User: The target is RsfS, a bacterial ribosomal silencing factor, and the binder is an antibody Fv.

Target sequence: MEEIKKVVELLDEKKGEDIKIIDVEGISPITDYMIIASAETQKHARTMAENVKVKMKKDLGVNCEHLDGYDNGEWIIMDYFDFLVHIFLKNTREFYDIENLYRDSKEVAIND

Starting design: VH: QVQLQQSGADLVRPGASVKLSCTASGFTIKRDYIHWVKQRPEQGLEWIGRIKVNKQTTKYAPKFQDKATLTADTSSNTAYLQLSSLTSEDTAVYYCGRGKFIISWGQGTTLTVSS VL: DIVMTQSQKLMSTSVGDRVSITCKASQIVLNFVAWYQQKPGQSPKPLIYLASNRNTGVPDRFTGSGSGTDFTLTINNVQSDDLADYFCLQTLFSPMTFGAGTKLELK

In silico complex, binder last:
């Protein structure tokens, strides 16, 4: 949770929108949580991803295992082993409707 | 350089249990996922489950929930698949696989269950 | 369980051709699809992960594409060494499920 809260903070620091945490431990074989955020432009998405990658390493010593879609910027996936970070352009997020794919999952509150 | 070395072929009797091993070299399993996959010629590839080694947590496909037990020993860098109450339906090749998206495979272990 | 359908079980081709092997998921799996090559008596060889990323050592003539439900493995300039079975796998939902495979044979 410390790492997840830090990622949310870093996404928000770069004005990430509609940031949600979904607990998928009971549903997904590849991750425990998904952090989902929206960006306005491809450059904005890349800026958010870079801030997360750099400061997770700097402040917590945590490396991103895999970074997918960074150059394109429409949908960036950051693999932090226990969780995945999804940074979408708004229209791409609407198209996939990723929250509804996991309707049986629990949204995680970030307060505390 | 990255390798998953699986235990050798095994012949066992119905009703017995067996424990198959998968030893990693070139990486540590401590911070990784190890998957197990069953293959029979007419049934194709079936995902048995995976162990997330850092937390020692497992997920199983429902059809293997009562058949398979996944464990891992970080000190020996080895993952295990235990199969219980063996029947002829358990005759297959069993593979271990590494990573979230199964990016490396062991060579396979042939298990034959025969009376 | 999510069904991964590879509608063509057998494809015949010639060296130098371009072949496209398809895989359709029974529900949206985003881009969480992997592709594997398997030759008789061998373990699967990883080709593609996350729909379009080549695994280490995979030649450029193998490309993956698609997202959502429809996925394609394309082999450009087919070589005789490409005679094998090809399987897709969805990794997003438990249980992970494989396609039944497409056998590629050379004429």
């Amino acid at each position: 949770m410390e790492e997840i809260k830090k990622v949310v903070e870093l996404l928000d620091e770069k004005k990430g929108e509609d940031i949600k945490i979904i607990d998928v431990e009971g549903i997904s074989p590849i991750t425990d949580y998904m952090i989902i955020a929206s960006a306005e432009t491809q450059k904005h998405a890349r800026t958010m991803a870079e801030n997360v990658k750099v400061k997770m390493k700097k402040d917590l010593g945590v490396n991103c295992e895999h970074l997918d879609g960074y150059d394109n910027g429409e949908w960036i996936i950051m693999d932090y082993f226990d969780f995945l970070v999804h940074i979408f352009l708004k229209n791409t997020r609407e198209f996939y409707d990723i929250e509804n794919l996991y309707r049986d999952s629990k949204e995680v509150a970030i307060n505390d | 350089q990255v390798q998953l070395q699986q235990s050798g072929a095994d012949l066992v009797r119905p009703g017995a249990s067996v424990k198959l091993s998968c030893t990693a070299s070139g990486f540590t399993i401590k911070r990784d996922y190890i998957h197990w996959v069953k293959q029979r010629p007419e049934q194709g590839l079936e995902w048995i489950g995976r162990i997330k080694v850092n937390k020692q947590t497992t997920k199983y496909a429902p059809k293997f929930q009562d058949k398979a037990t996944l464990t891992a020993d970080t000190s020996s860098n080895t993952a295990y698949l235990q199969l219980s109450s063996l029947t002829s339906e358990d005759t297959a090749v069993y593979y271990c696989g590494r990573g979230k998206f199964i990016i490396s495979w062991g060579q396979g272990t042939t298990l034959t269950v025969s009376s | 369980d999510i069904v991964m359908t590879q509608s063509q079980k057998l494809m015949s081709t010639s060296v130098g051709d371009r072949v496209s092997i398809t895989c359709k998921a029974s529900q949206i799996v985003l881009n969480f699809v992997a592709w594997y090559q398997q030759k008789p008596g061998q373990s699967p060889k990883p080709l593609i992960y996350l729909a379009s990323n080549r695994n280490t050592g995979v030649p450029d003539r193998f490309t993956g594409s698609g997202s959502g439900t429809d996925f394609t493995l394309t082999i450009n300039n087919v070589q005789s060494d490409d005679l094998a079975d090809y399987f897709c796998l969805q990794t997003l939902f438990s249980p992970m499920t494989f396609g039944a495979g497409t056998k590629l044979e050379l004429k």

What is the site like?

Model: It combines an exposed loop around Pro29 and Ile30, a strand surface including Trp75, Ile77 and Leu84, and a helical stretch around Tyr96 and Leu101. Acidic residues such as Asp32, Asp79 and Asp82 lie near Phe81. Antibody residues carry H: or L: for the heavy or light chain, numbered sequentially along each chain; target residues have no prefix. Every structure and binding effect here is computed, and however plausible, none is measured.

User: What does L:I28V do to the starting design?

Model: The swap is predicted to be neutral. L:Ile28 in CDR-L1 rests against Leu101, and valine keeps that contact despite being a carbon smaller. The starting sequence remains the working design.

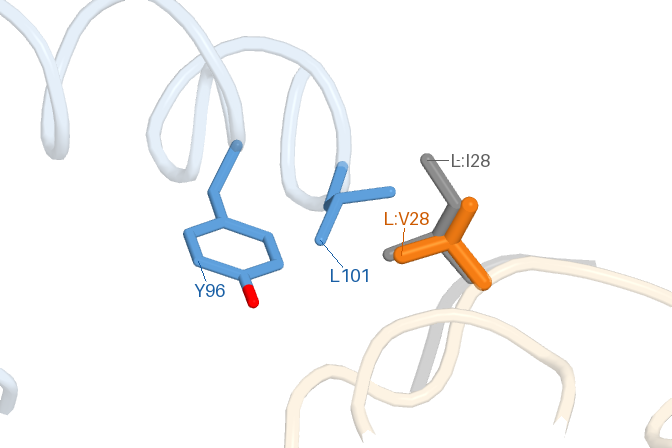
L:I28V near Tyr96 and Leu101, with the old side chain gray, the new one orange and target residues blue. Each close-up shows one of several predicted models, with close polar atoms joined by dashes; a bond that most other predictions lack is treated as absent in the text.

User: And H:K100N, in CDR-H3?

Model: Predicted affinity is lower. H:Lys100 forms a salt bridge with Asp79, lies along Ile30 and Phe81, and hydrogen-bonds to their backbones. Asparagine still bonds to Asp79 and the Phe81 backbone, but loses the charge pairing, the Ile30 backbone bond and some packing. Despite new contacts from H:Arg31 and H:Asp32, lysine's length and charge seem hard to replace.

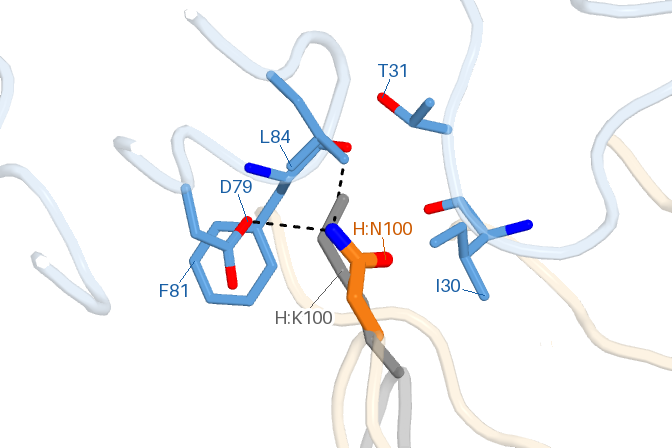
H:K100N with Ile30, Asp79 and Phe81.

User: How does H:R31Y fare?

Model: It is predicted to be tolerated, with no gain. H:Arg31 in CDR-H1 pairs with Glu65 and leans on Phe81, whereas tyrosine only grazes Phe81. A new salt bridge between H:Lys55 and Asp82 may offset the loss.

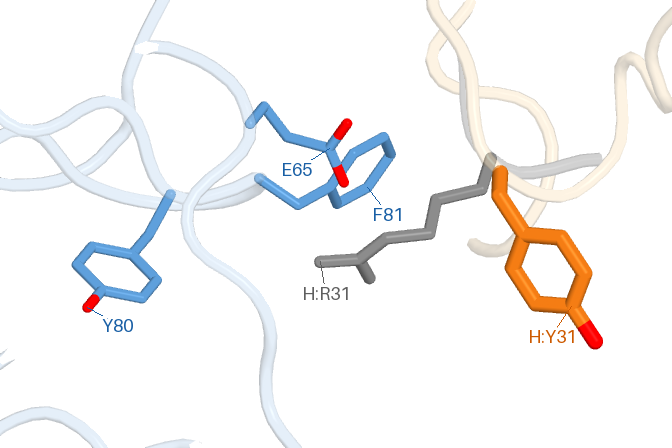
H:R31Y beside Glu65, Tyr80 and Phe81.

User: What about L:L92Y, in CDR-L3?

Model: Predicted affinity is about the same. L:Leu92 touches Tyr102 and bonds through its backbone to Ser28 and Tyr102. Tyrosine gives these up and reaches Met34, while L:Phe93 shifts from Tyr102 to Leu101. This looks like an even exchange, and leucine stays.

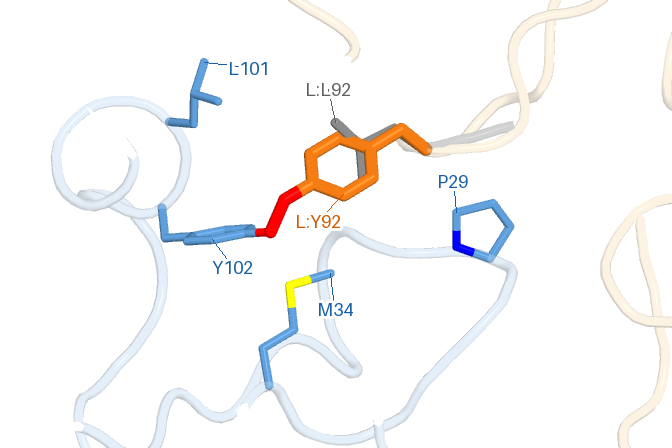
L:L92Y among Pro29, Met34, Leu101 and Tyr102.

User: What happens with L:F32H?

Model: The modelled interface deteriorates. L:Phe32 in CDR-L1 nestles against Ile30, Ile77, Leu84 and His86, a largely nonpolar patch. The smaller, more polar histidine hardly reaches them, which probably explains the decline. The L:Leu92 bond to Ser28 also disappears.

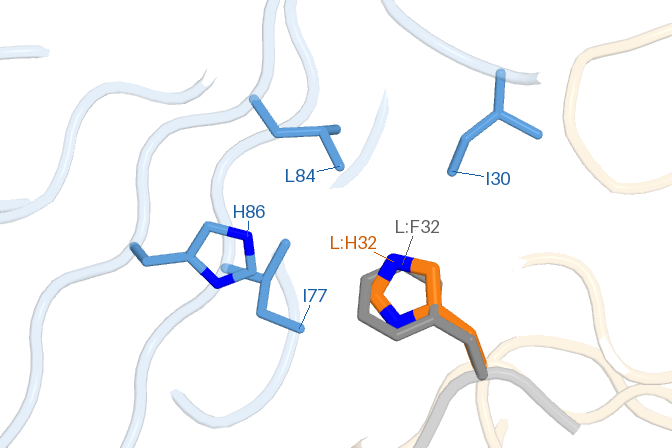
L:F32H facing Ile30, Ile77, Leu84 and His86.

User: And H:R31I?

Model: This variant is predicted to be neutral. Like tyrosine, isoleucine loses the Glu65 salt bridge and only brushes Phe81, while H:Lys55 again picks up Asp82. Arginine stays, though it appears dispensable.

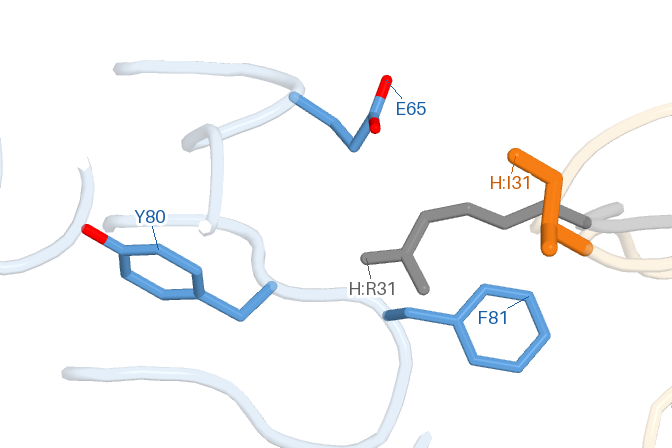
H:R31I near Glu65, Tyr80 and Phe81.

User: What does L:F93K do?

Model: It is predicted to be tolerated, without benefit. L:Phe93 in CDR-L3 contacts Ile27 and Tyr102. Lysine keeps Ile27, leaves Tyr102 and hydrogen-bonds to the Leu101 backbone. A few contacts lapse elsewhere, yet the ring seems inessential. The working design is unchanged.

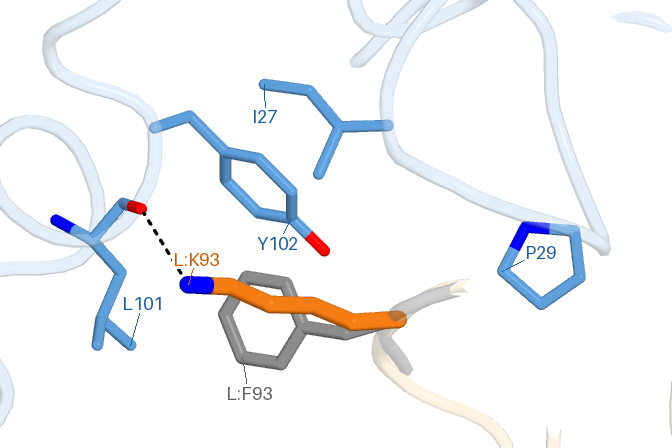
L:F93K with Ile27, Leu101 and Tyr102.

User: H:K59G removes a whole side chain. What follows?

Model: Predicted affinity is essentially unchanged. H:Lys59 in CDR-H2 has a salt bridge and a backbone bond to Glu25, and lies over Ser28 and Pro29. Glycine makes no lasting contact, so these interactions apparently add little, perhaps because water competes for them. The swap is not kept.

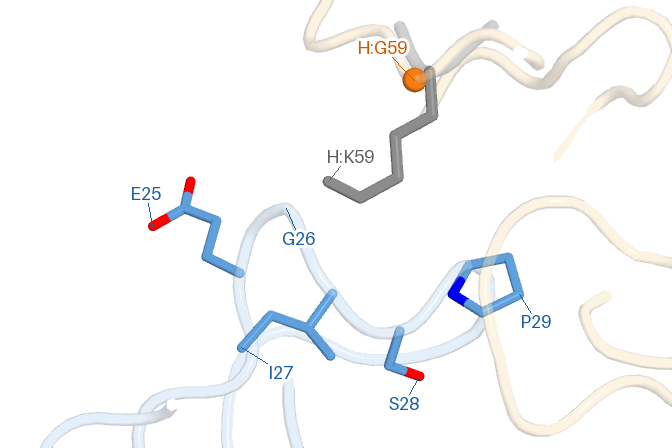
H:K59G beside the loop from Glu25 to Pro29.

User: How about H:Y33D?

Model: That swap is predicted to be deleterious. H:Tyr33 in CDR-H1 sits against Ile30 and Phe81 and hydrogen-bonds to their backbones. Aspartate scarcely meets Ile30 and brings negative charge toward an acidic region. H:Lys52 also loses its salt bridge to Asp32, and H:Lys100 its packing against Phe81.

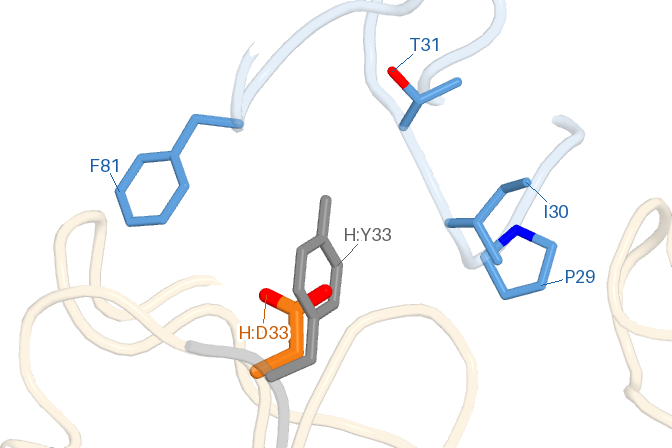
H:Y33D with Pro29, Ile30, Thr31 and Phe81.

User: And H:Y33V, at the same position?

Model: It too is expected to reduce affinity. Valine touches Phe81 but loses Ile30 and the backbone bonds, and H:Lys100 again gives up packing against Phe81. Since valine is uncharged, the common problem is probably the loss of tyrosine's reach and hydroxyl.

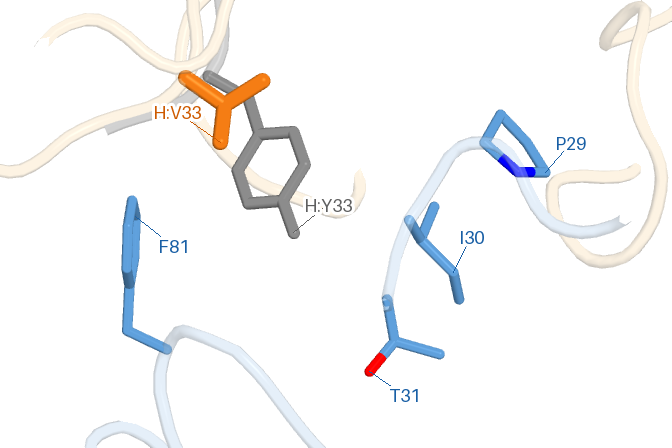
H:Y33V near Pro29, Ile30, Thr31 and Phe81.

User: What does the charge reversal H:K55E do?

Model: It is predicted to be neutral. H:Lys55 in CDR-H2 pairs with Asp32, while glutamate puts like charge near Asp32 and Asp82. Repulsion would be expected, so the contacts don't explain this tolerance. The working design is still the starting sequence.

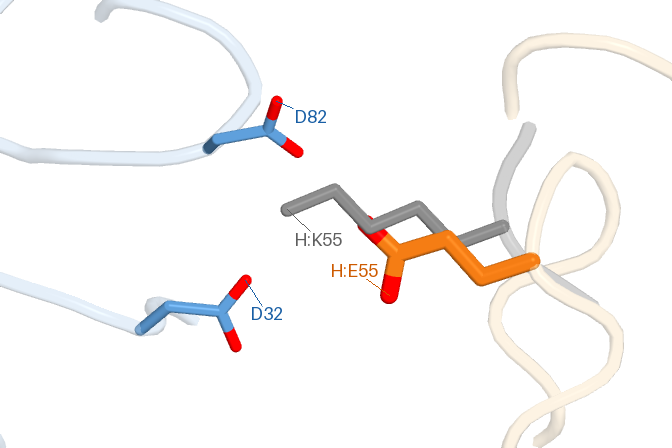
H:K55E next to Asp32 and Asp82.

User: What about L:L50Y, in CDR-L2?

Model: The modelled interface improves. L:Leu50 touches only Asp68, whereas tyrosine spreads across His66, Asp68 and Ile77. The broad ring probably covers this strand surface better, outweighing contacts that H:Tyr33 and H:Asn54 lose at Phe81. L:L50Y enters the working design.

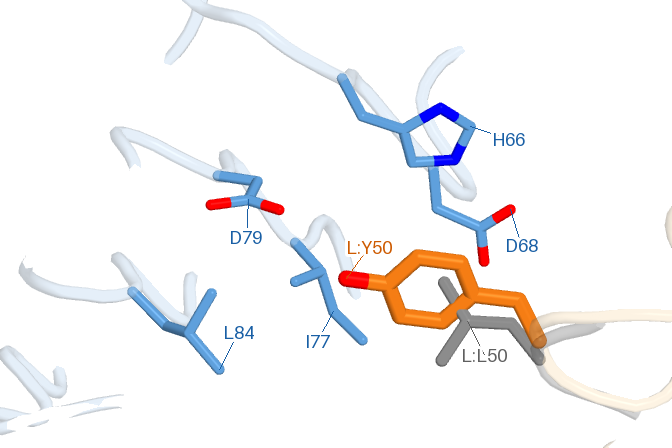
L:L50Y over His66, Asp68 and Ile77.

User: On that background, how does L:F32Y do?

Model: Predicted affinity is lower. Tyrosine keeps the contacts of L:Phe32 with Ile30, Leu84 and His86 but loses Ile77, and H:Arg31 slips off Phe81. Together with the histidine variant, this suggests the patch disfavors polar groups on the ring. Phenylalanine stays.

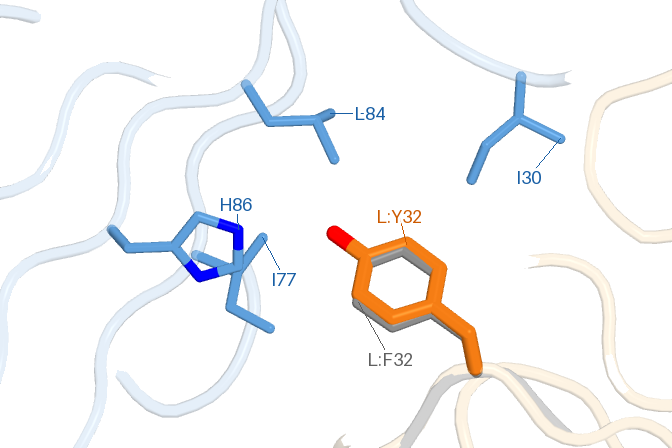
L:F32Y against Ile30, Ile77, Leu84 and His86.

User: And L:Y50R?

Model: This is predicted to be damaging. Arginine retains His66 and Asp68 and adds a salt bridge to the latter, but loses Ile77, which leucine also missed. Covering that nonpolar residue seems worth more than the charge pair, even with H:Phe101 now touching Ile30. L:Tyr50 is retained.

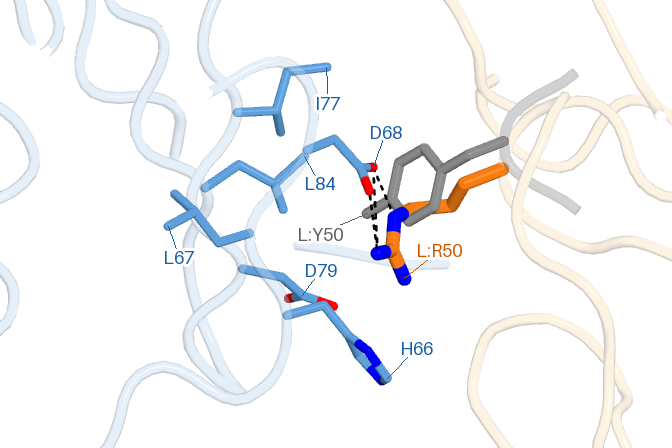
L:Y50R with His66, Asp68 and Ile77.

User: What comes of L:F93L?

Model: It is expected to enhance affinity. In the working design L:Phe93 now touches only Ile27, and leucine settles against Tyr102 instead. L:Phe32 gains Met34 and H:Lys59 bonds to the Gly26 backbone, though the L:Leu92 bond to Ser28 goes. A compact nonpolar side chain may fit here better than a ring or lysine. The swap is carried forward alongside L:L50Y.

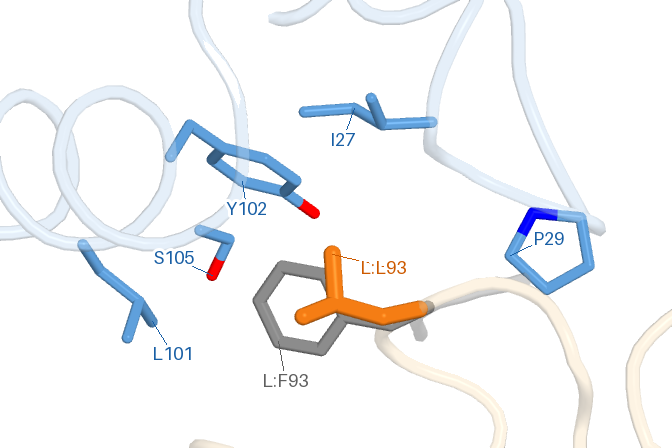
L:F93L among Ile27, Leu101 and Tyr102.

User: How does L:L92A fare next to it?

Model: Predicted affinity is higher. L:Leu92 at this stage just leans on Tyr102, while alanine makes a backbone hydrogen bond to it, and L:Leu93 gains Leu101. H:Lys59 and L:Ile28 shed some contacts. The small side chain may let the loop settle against the target, an advantage the bulky tyrosine did not offer. L:L92A joins the working design.

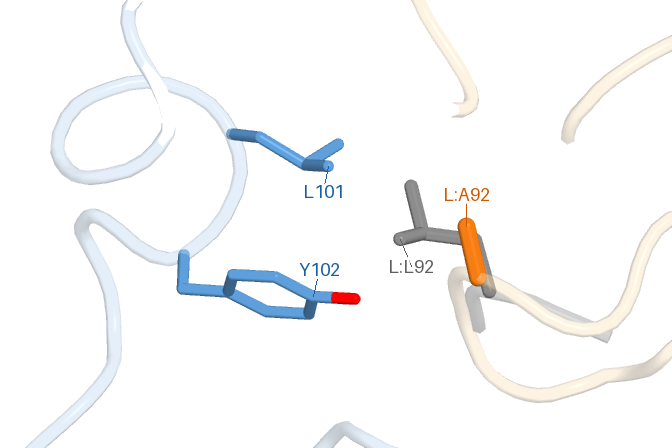
L:L92A beside Leu101 and Tyr102.

User: And L:A92P?

Model: The swap is predicted to be deleterious. Proline keeps the backbone bond to Tyr102, and H:Lys59 gains contacts, but L:Phe32 loses Met34. Proline's rigid ring might strain the loop, though the contacts leave the cause uncertain. Alanine stays.

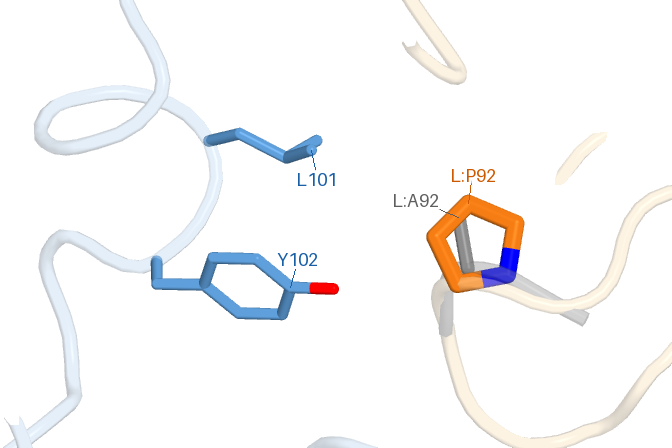
L:A92P near Leu101 and Tyr102.

User: Which design is best overall?

Model: The one carrying L:L50Y/L92A/F93L, with the heavy chain unchanged. Its predicted affinity is far higher than the starting design's, and its interface is modelled with confidence.

Final design: VH: QVQLQQSGADLVRPGASVKLSCTASGFTIKRDYIHWVKQRPEQGLEWIGRIKVNKQTTKYAPKFQDKATLTADTSSNTAYLQLSSLTSEDTAVYYCGRGKFIISWGQGTTLTVSS VL: DIVMTQSQKLMSTSVGDRVSITCKASQIVLNFVAWYQQKPGQSPKPLIYYASNRNTGVPDRFTGSGSGTDFTLTINNVQSDDLADYFCLQTALSPMTFGAGTKLELK

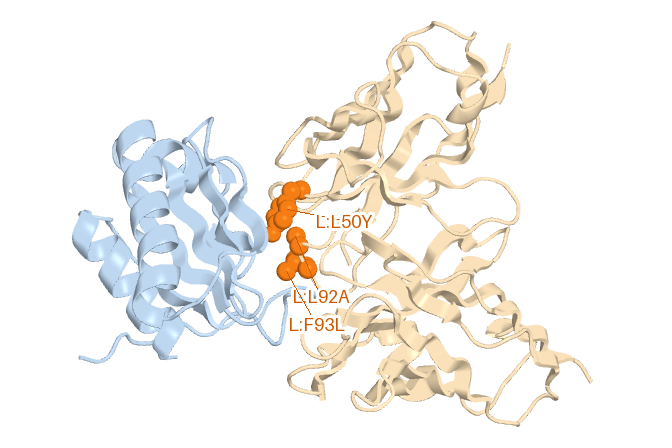
The whole final complex, with the target pale blue, the binder pale orange and side chains that differ from the start as orange spheres.

User: So what does this target want from a binder?

Model: The predictions favor a firm hold on Ile30 and Phe81, with tyrosine at H:33 for packing and backbone bonds, and a long, positive lysine at H:100 to reach Asp79. On the light chain they favor a nonpolar phenyl ring at L:32 against Ile30, Leu84 and His86, and a broad tyrosine at L:50 spanning His66, Asp68 and Ile77. Beside Leu101 and Tyr102, they prefer a small alanine at L:92 and a compact leucine at L:93.

They argue against shortening H:Tyr33 or H:Lys100, polar rings at L:32, arginine in place of L:Tyr50, and proline at L:92. The salt bridges from H:31, H:55 and H:59 each appear dispensable, so the predictions favor close fit in the core over additional charge pairs around it.